Substitutions in an antibody Fv against Leptospira CinA

The target is competence/damage-inducible protein CinA from Leptospira, possibly a single domain of it: MIAKTFTDVPGSSAYFYGGIISYDNSVKTGILGVKRNTLDEFGAVSRETAKEMAEGALDALGVDYSISVTGIAGPGGGTPQKKVGLVYFGIGQKNEGTEIHEHYFPFPRSSFREFAAHTGIYLLYDRLKRSA

The starting binder is an antibody Fv: VH: EVQLQESGPSLVKPSQTLSLTCSVTGDSSTNARWSWIRKFPGNKLEYMGYIFREDYEYYHPSLKSRISITRDTSKNQYYLQLNSVTTEDTATYYCARGLLFYWGQGTSVTVSS VL: DIVLTQSPATLSVTPGDSVSLSCRASQSISNFLHWYQQKSHESPRLLIKYAYIRASGIPSRFSGSGSGTDFTLSINSVETEDFGMYFCQQLRSLPYTFGGGTKLEIK

Modelled complex:
């Protein structure tokens, strides 16, 4: 999904843009290399997990830029500390660190996913512009 | 371009520790997965493990009790340590970057008395 | 552990022929499979990542297909530099595992 959108961005082929939407812990730990301790301590929806997912994607895809998205789409899955609608974005750049962005999209599940996808693409595009 | 070069002894005696170094040029990123793989006589490949980030590591279960992968970021080097070797550890050893995207040239290690 | 079975073990061809090499997984690995070439006395060279995607610098005569359990590496119009060993590797689950290889040799 996210990788498909990046093939449509002018000039971005020089920086290769990769995004991984990860919904499976085995993909997070196996392919993205998210630490088990990070998942155990901070949960799958956290700044720490989003950071490690974005950095793992740089490595796993061999790319210069990455985006990670992890959130609680609902209708269930929230806690008092992490409400439905919470989402973290990691915007990774090789050798330049990973930007972490926190958002709340208190919308029905389908709207949540749309806003998350568009916001992630915007955040990556914004970082690409700042790095040009 | 990323270049990887393995170095270390070509002959190690049984029960000793095999120590190999992977020297990396063309990439100093700390956010890279660095792996060790070995190829046995007969061309069978075995993934041994990796180190990723500062403190995350994975080791093949059959090796977990005797393998260590470490690094020195100031030298841009990786290290493989394999304790208590036997003749069954005779192989060509490779280091690799990423999800096995770039491989070194390999170094042959014979374990014999 | 996920077992990868490559066939045939050896494939003898004349330059200019087109060939297909098979890799079969013991369970579904989606598209989490890489293909490598290794010539004598050289390091392994990544050809295809994630079943379909040619690695940087790999000629267009190489292509990958398949998903799940059955995967194919295709080489259109084999060139003399293509002779050597080809192996697949799964990355769906740790430990990562490799196929036994297919030797591509001149007829």
């Amino acid at each position: 999904m996210i990788a498909k959108t990046f093939t449509d961005v002018p000039g971005s082929s020089a920086y290769f843009y990769g995004g991984i939407i990860s919904y499976d812990n085995s993909v997070k730990t196996g392919i993205l290399g998210v630490k088990r301790n990070t998942l155990d301590e901070f949960g799958a929806v956290s700044r720490e997990t989003a950071k490690e997912m974005a950095e793992g994607a740089l490595d796993a895809l061999g790319v210069d830029y990455s985006i990670s998205v992890t959130g609680i789409a609902g209708p269930g899955g929230g806690t008092p500390q992490k409400k439905v609608g919470l989402v973290y974005f990691g915007i990774g750049q090789k050798n330049e660190g990973t930007e972490i962005h926190e958002h709340y999209f208190p919308f029905p599940r389908s709207s949540f996913r749309e806003f998350a996808a568009h916001t992630g693409i915007y955040l990556l595009y914004d970082r690409l512009k700042r790095s040009a | 371009e990323v270049q990887l070069q393995e170095s270390g002894p070509s002959l190690v005696k049984p029960s000793q520790t095999l120590s190999l170094t992977c020297s990396v040029t063309g990439d100093s990123s700390t956010n890279a997965r660095w792996s060790w793989i070995r190829k046995f006589p007969g061309n069978k490949l075995e993934y041994m493990g990796y180190i990723f980030r500062e403190d995350y590591e994975y080791y093949h279960p059959s090796l977990k009790s005797r393998i260590s992968i470490t690094r020195d970021t100031s030298k841009n080097q990786y290290y493989l340590q394999l304790n208590s070797v036997t003749t069954e550890d005779t192989a060509t050893y490779y280091c690799a970057r990423g999800l096995l995207f770039y491989w070194g040239q390999g170094t042959s290690v014979t374990v014999s008395s | 552990d996920i077992v990868l079975t490559q066939s045939p073990a050896t494939l003898s061809v004349t330059p200019g022929d087109s060939v297909s090499l098979s890799c079969r997984a013991s369970q579904s690995i989606s598209n989490f499979l890489h293909w490598y070439q290794q010539k004598s006395h050289e390091s392994p060279r990544l050809l295809i990542k994630y079943a379909y995607i040619r690695a940087s610098g790999i000629p267009s005569r190489f292509s990958g297909s398949g998903s799940g359990t059955d995967f194919t590496l295709s080489i259109n119009s084999v060139e003399t530099e293509d002779f050597g060993m080809y192996f697949c590797q799964q990355l769906r689950s740790l430990p990562y595992t490799f196929g036994g290889g297919t030797k591509l040799e001149i007829k």

Numbering runs sequentially along each chain. The site includes two helical stretches of the target, Ser26 to Leu32 and Glu55 to Leu61, and loop residues such as Gly33, Lys35, Lys94 and Asn95. At the start, heavy-chain Arg33 forms a salt bridge with target Asp59 and hydrogen-bonds to the backbone of target Gly30 and Ile31, while the light chain lies along the first helix.

All structures and effects described here come from computational prediction, and none is measured. Each trial modifies the reference, meaning the best design so far, and is compared with it.

Trial 1 is heavy-chain Y56N + light-chain F32Y + light-chain Y96F. Put simply, the set is predicted to make the binder hold the target more tightly. In CDR-H2, Tyr56 rests against target Gly33, Val34 and Lys35; the smaller Asn56 keeps the Lys35 contact and hydrogen-bonds to the Gly33 backbone. In CDR-L1, Tyr32 extends the old contact with target Ile31 to Val27. In CDR-L3, Phe96 gives up a hydrogen bond to the target Gly30 backbone and lies against that residue instead. Elsewhere, heavy-chain Leu99 reaches target Ile31, and heavy-chain Asn31 loses its hydrogen bond to target Glu55. Fuller nonpolar coverage of the first helix may help, but no single substitution can be credited. All three enter the reference.

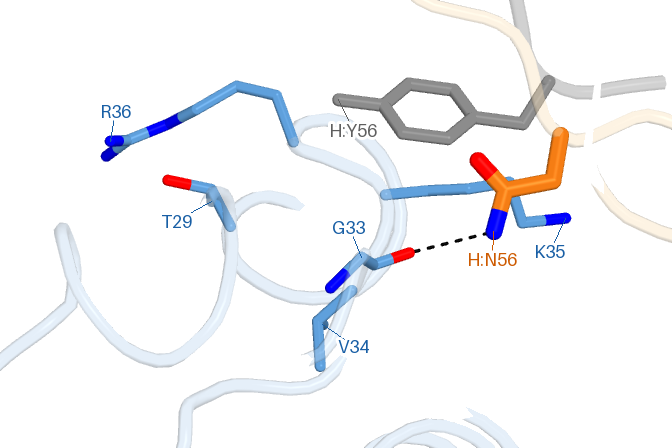
Heavy-chain Y56N beside target Gly33, Val34 and Lys35, with the old side chain gray, the new one orange and target residues blue. Each close-up shows one of several predicted models, with close polar atoms joined by dashes; the description keeps to bonds found in a majority of the models.

Trial 2 is heavy-chain S29D + light-chain R92G, and the computed effect is favorable for binding. In CDR-L3, Arg92 has a salt bridge with target Asp24, a hydrogen bond to Ser26 and contact with Val27. Gly92 retains only a hydrogen bond to Ser26, made through its backbone. In CDR-H1, Ser29 grazes target Asn95, and Asp29 grazes Lys94 as well. These contacts do not readily explain the gain, though shedding a long, flexible side chain may let the loop settle more easily. Both substitutions carry forward.

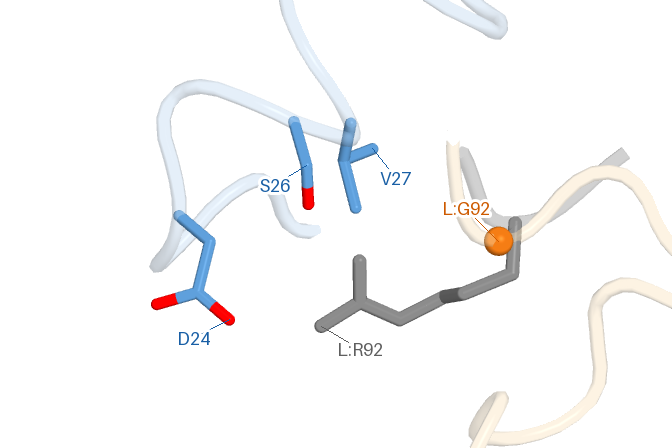
Light-chain R92G with target Asp24, Ser26 and Val27.

Trial 3 is heavy-chain R33E + light-chain F96K. With these built in, the target is expected to find the binder a far looser partner. The variant has no reliable pose, so only the old contacts can be read. Arg33 in CDR-H1 ties target Asp59 to the backbone at the end of the first helix. Glutamate would face Asp59 with a like charge and could not donate hydrogen bonds to backbone carbonyls. Lys96 would put a charge where a ring covers target Gly30. Either could be responsible, and the reference stands.

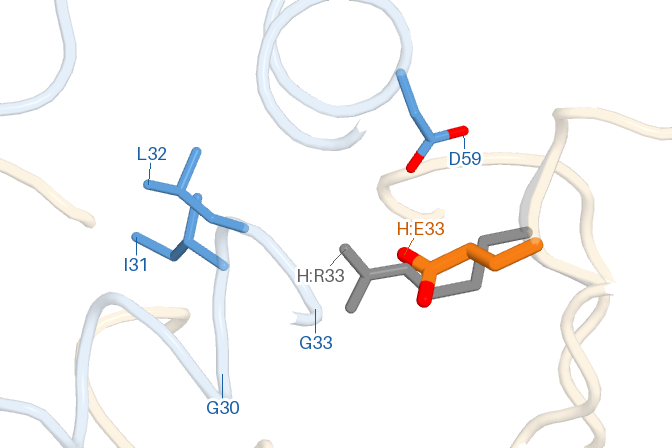
Heavy-chain R33E laid onto the reference pose, with target Gly30, Ile31 and Asp59.

Trial 4, heavy-chain D29E + Y50K + L99N, is probably a much worse binder according to the prediction. Its position on the target is uncertain. In the reference, Asp29 only skims target Lys94 and Asn95, and Tyr50 in CDR-H2 skims Thr29 and Gly33, whereas Leu99 in CDR-H3 sits against Ile31 and Ala60. A polar amide would suit that nonpolar patch poorly, although the new lysine could also disturb the binding surface. None of the three is kept.

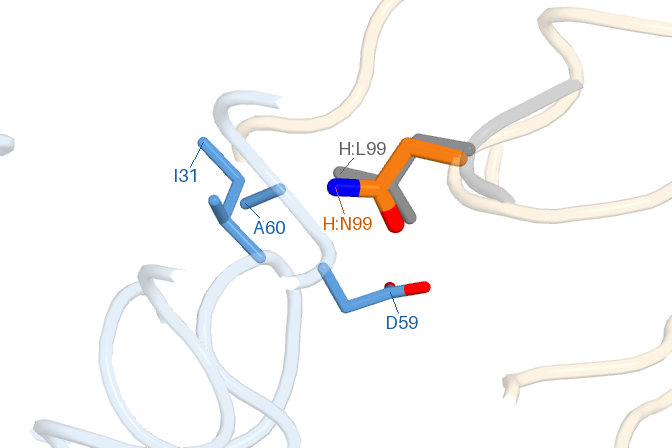
Heavy-chain L99N laid onto the reference pose, with target Ile31, Asp59 and Ala60.

Trial 5 is heavy-chain R33K + heavy-chain F52Y + light-chain L94D, a variant predicted to bind the target far worse. No dependable pose emerges. Lysine keeps the charge of Arg33 but lacks the broad guanidinium group that reaches several acceptors at once. Tyr52 adds a hydroxyl to a CDR-H2 ring that lies on target Gly33, Gly56 and Asp59. Asp94 in CDR-L3 replaces a nonpolar contact with target Gly30 by a charge. The causes cannot be separated, and the reference is unchanged.

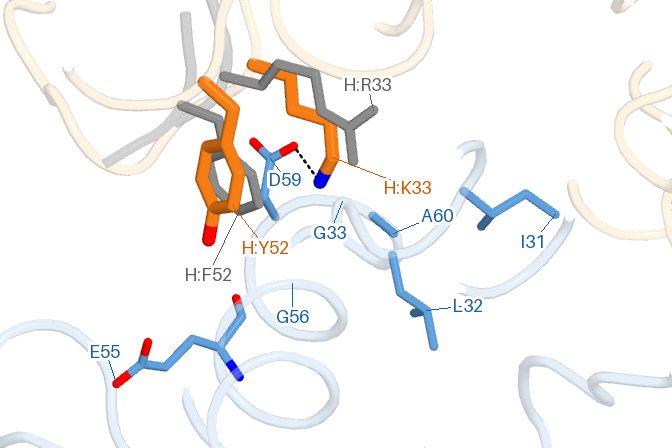
Heavy-chain R33K + F52Y among target Ile31, Gly33, Gly56 and Asp59.

Trial 6 is light-chain F96V. In short, it is expected to make the binder stick much less tightly. Phe96 covers target Gly30, while Val96 makes no lasting contact with the target. Glycine has no side chain to meet a partner halfway, so the binder probably has to supply the reach, and valine is too short. A new salt bridge between heavy-chain Asp27 and target Lys94 does not make up the loss. Phe96 stays.

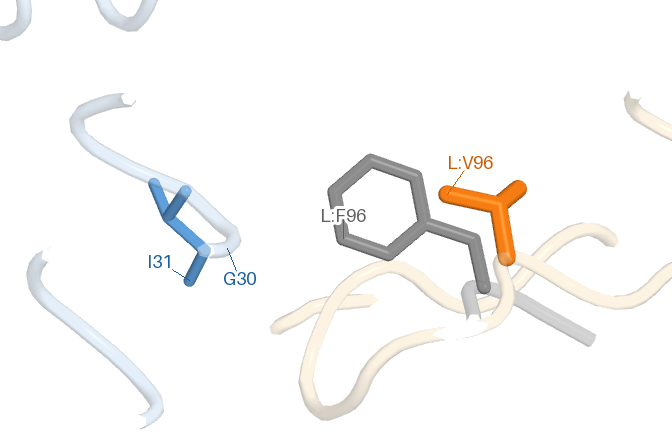
Light-chain F96V with target Gly30 and Ile31.

Trial 7 is heavy-chain G98Y, and its modelled effect on binding is about neutral. Gly98 in CDR-H3 makes only glancing contact with target Asp59, and Tyr98 lies against it. There appears to be room for a ring here, but covering a charged residue seems to bring little benefit. The reference keeps glycine.

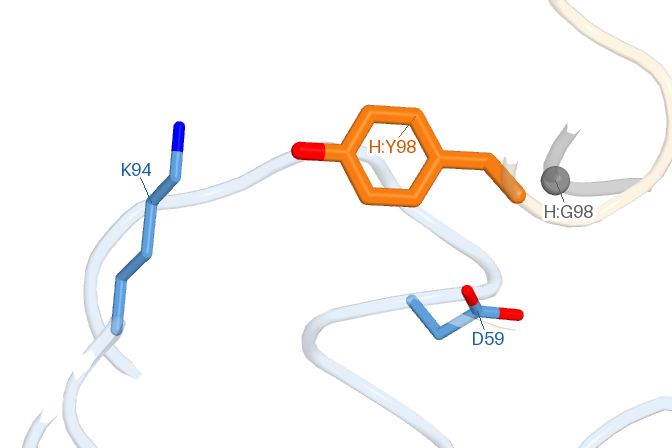
Heavy-chain G98Y near target Asp59 and Lys94.

Trial 8 is heavy-chain R53K + light-chain S93G. If these go in, the target is predicted to find the binder an essentially unchanged partner. Arg53 in CDR-H2 both touches target Glu55 and forms a salt bridge with it; Lys53 keeps only the touch. Position 93 in CDR-L3 brushes target Ser26 as either serine or glycine. The salt bridge may therefore be worth little, unless the glycine offsets its loss. Neither substitution is adopted.

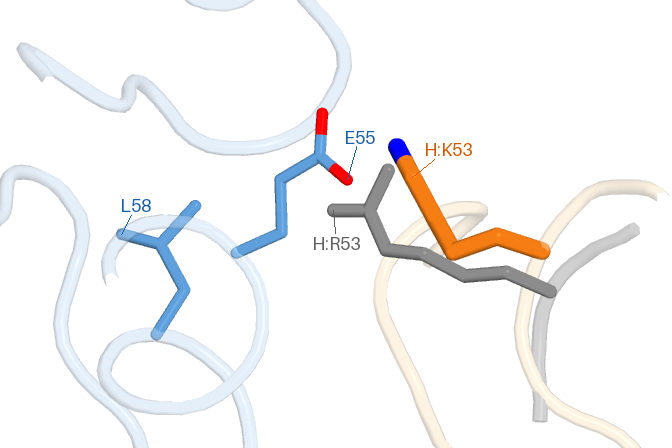
Heavy-chain R53K with target Glu55 and Leu58.

Trial 9, heavy-chain A32Y, is computed to be a likely better binder. Ala32 in CDR-H1 grazes target Asp59, and Tyr32 also reaches Lys94, though only lightly. More happens around it in the heavy chain. Arg33 now packs against target Asp59, Phe52 trades target Gly33 for Glu55, and Phe101 leaves target Ala60. Heavy-chain Arg97 also no longer sits close to the like charge of target Lys94. The gain may come from this resettling and the relief of repulsion more than from the ring's own contacts. Tyr32 joins the reference.

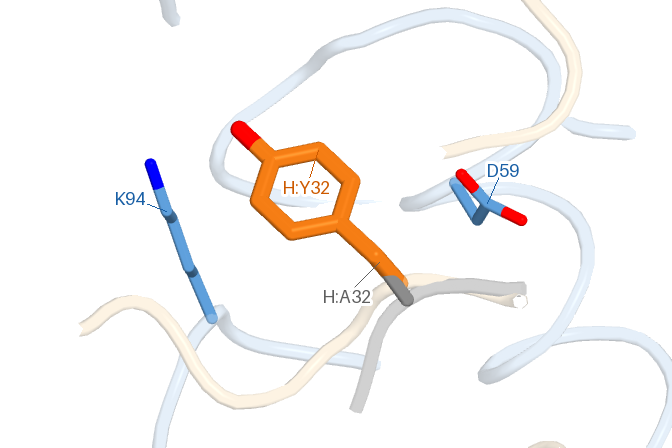
Heavy-chain A32Y with target Asp59 and Lys94.

Trial 10 is heavy-chain E54Y + G98Y, and this variant is expected to bind far worse. It cannot be placed on the target with confidence. Glu54 in CDR-H2 has no persistent target contact, and Tyr98 is tolerated in trial 7, so the contacts do not explain the result. Tyr98 might now compete for space with heavy-chain Tyr32, since both approach target Asp59, or Tyr54 might disturb its loop. Both substitutions are dropped.

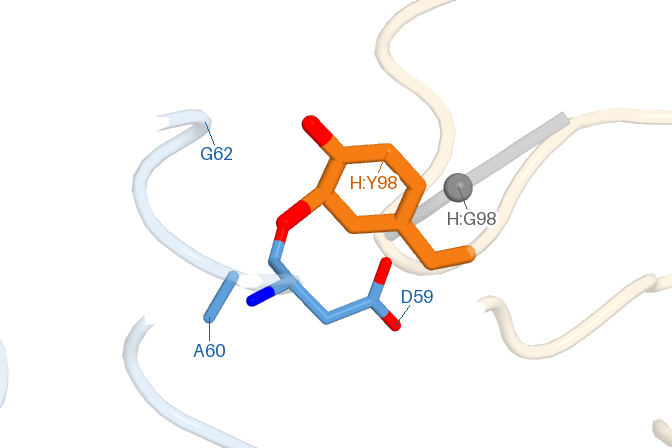
Heavy-chain G98Y near target Asp59, Ala60 and Gly62.

Trial 11 is heavy-chain D29S, which restores the starting residue. In plain terms, it is predicted to tighten the binder's hold. Asp29 merely brushes target Lys94 and Asn95, whereas Ser29 now hydrogen-bonds to Asn95. A small neutral hydroxyl seems to suit this loop better than a carboxylate without a salt bridge. This also hints that light-chain R92G supplies the gain in trial 2, although the background has since changed. Ser29 goes into the reference.

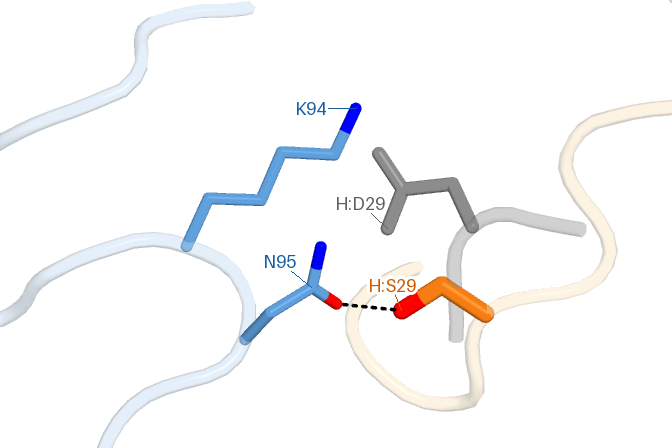
Heavy-chain D29S with target Lys94 and Asn95.

Trial 12 is heavy-chain L99Y, and the predicted effect is strongly unfavorable for binding. Leu99 fits among target Ile31, Asp59 and Ala60, and its backbone hydrogen-bonds to Asp59. With tyrosine there is no trustworthy pose. A long, rigid ring probably cannot fit where the helices meet. Together with the asparagine variant in trial 4, this suggests a need for a nonpolar side chain of moderate size. Leu99 stays.

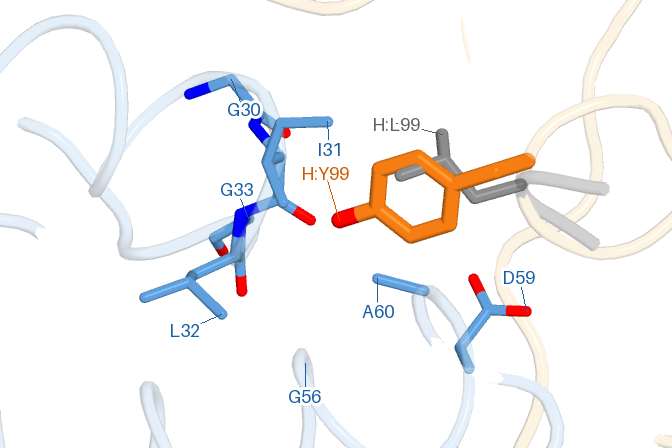
Heavy-chain L99Y laid onto the reference pose, with target Ile31, Asp59 and Ala60.

Trial 13 is heavy-chain G98D + light-chain G92D + light-chain F96M. With these in place, the target is expected to find the binder a much looser partner. The modelled pose is unreliable. Asp98 would put a negative charge beside target Asp59. Asp92 replaces a glycine that skims target Ser26 and Val27, not far from the acidic Asp24. Met96 removes the flat ring from target Gly30. Any of these could contribute, and the reference stands.

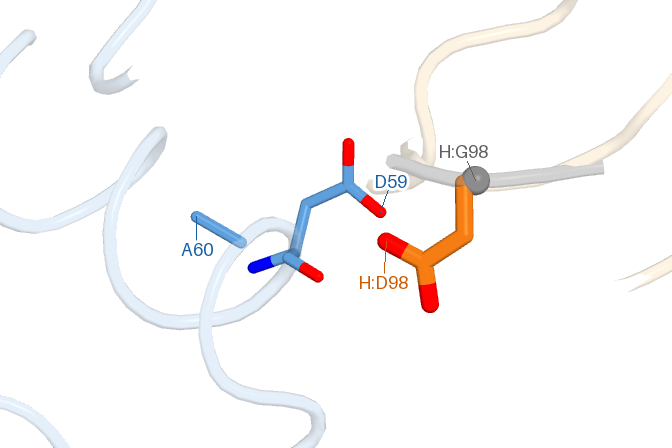
Heavy-chain G98D laid onto the reference pose, with target Asp59 and Ala60.

Trial 14, light-chain L94S, is by prediction probably a far worse binder. Leu94 lies against target Gly30, while Ser94 only grazes Thr29 and Gly30. The heavy chain is affected too: Asp27 and Tyr32 lose their salt bridge and packing, respectively, with target Lys94, and Leu99 loses its backbone hydrogen bond to target Asp59. Light-chain Tyr50 gains contact with target Leu61, which is not enough. Leu94 may help set the angle of the whole Fv, and it is retained.

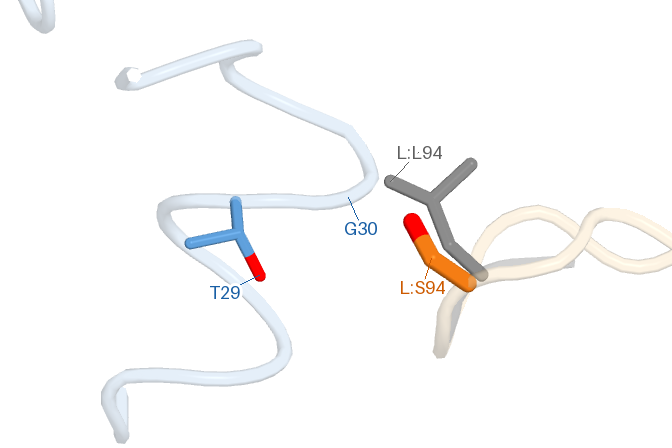
Light-chain L94S with target Thr29 and Gly30.

The best design is the reference from trial 11, carrying heavy-chain A32Y + Y56N and light-chain F32Y + R92G + Y96F. It has a confidently modelled interface and is predicted to bind far better than the start: VH: EVQLQESGPSLVKPSQTLSLTCSVTGDSSTNYRWSWIRKFPGNKLEYMGYIFREDNEYYHPSLKSRISITRDTSKNQYYLQLNSVTTEDTATYYCARGLLFYWGQGTSVTVSS VL: DIVLTQSPATLSVTPGDSVSLSCRASQSISNYLHWYQQKSHESPRLLIKYAYIRASGIPSRFSGSGSGTDFTLSINSVETEDFGMYFCQQLGSLPFTFGGGTKLEIK

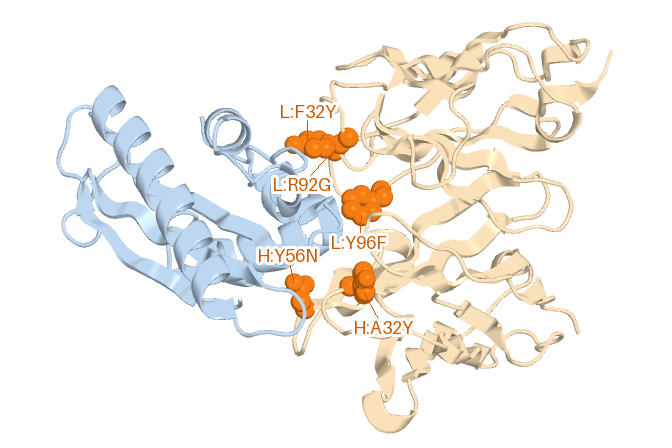
The final complex, with the target pale blue, the binder pale orange and side chains that differ from the start as orange spheres.

The predictions favor close nonpolar coverage of the target's first helix. Light-chain Leu94 and Phe96 cover target Gly30, and heavy-chain Leu99 fits between target Ile31 and Ala60. Single substitutions support each of these: shorter side chains at the first two positions, or a tyrosine at the third, are very costly. Light-chain Tyr32 and Leu91 complete the cover over target Ile31, and light-chain Tyr50 hydrogen-bonds to the target Ala60 backbone.

The polar center is heavy-chain Arg33, which pairs with target Asp59 and bonds to the backbone of target Gly30, Ile31 and Gly56. It appears worth keeping, although it is only replaced in combination with other changes. At the rim, the predictions favor neutral hydrogen-bonding side chains: heavy-chain Ser29 for target Asn95, heavy-chain Tyr32 for target Lys94 and, less certainly, heavy-chain Asn56 for the target Gly33 backbone. The salt bridges to target Asp24 and Glu55 seem dispensable. On the evidence of combined substitutions, it is safer to avoid acidic side chains beside target Asp59, charges over target Gly30 and several added rings in the heavy-chain loops at once.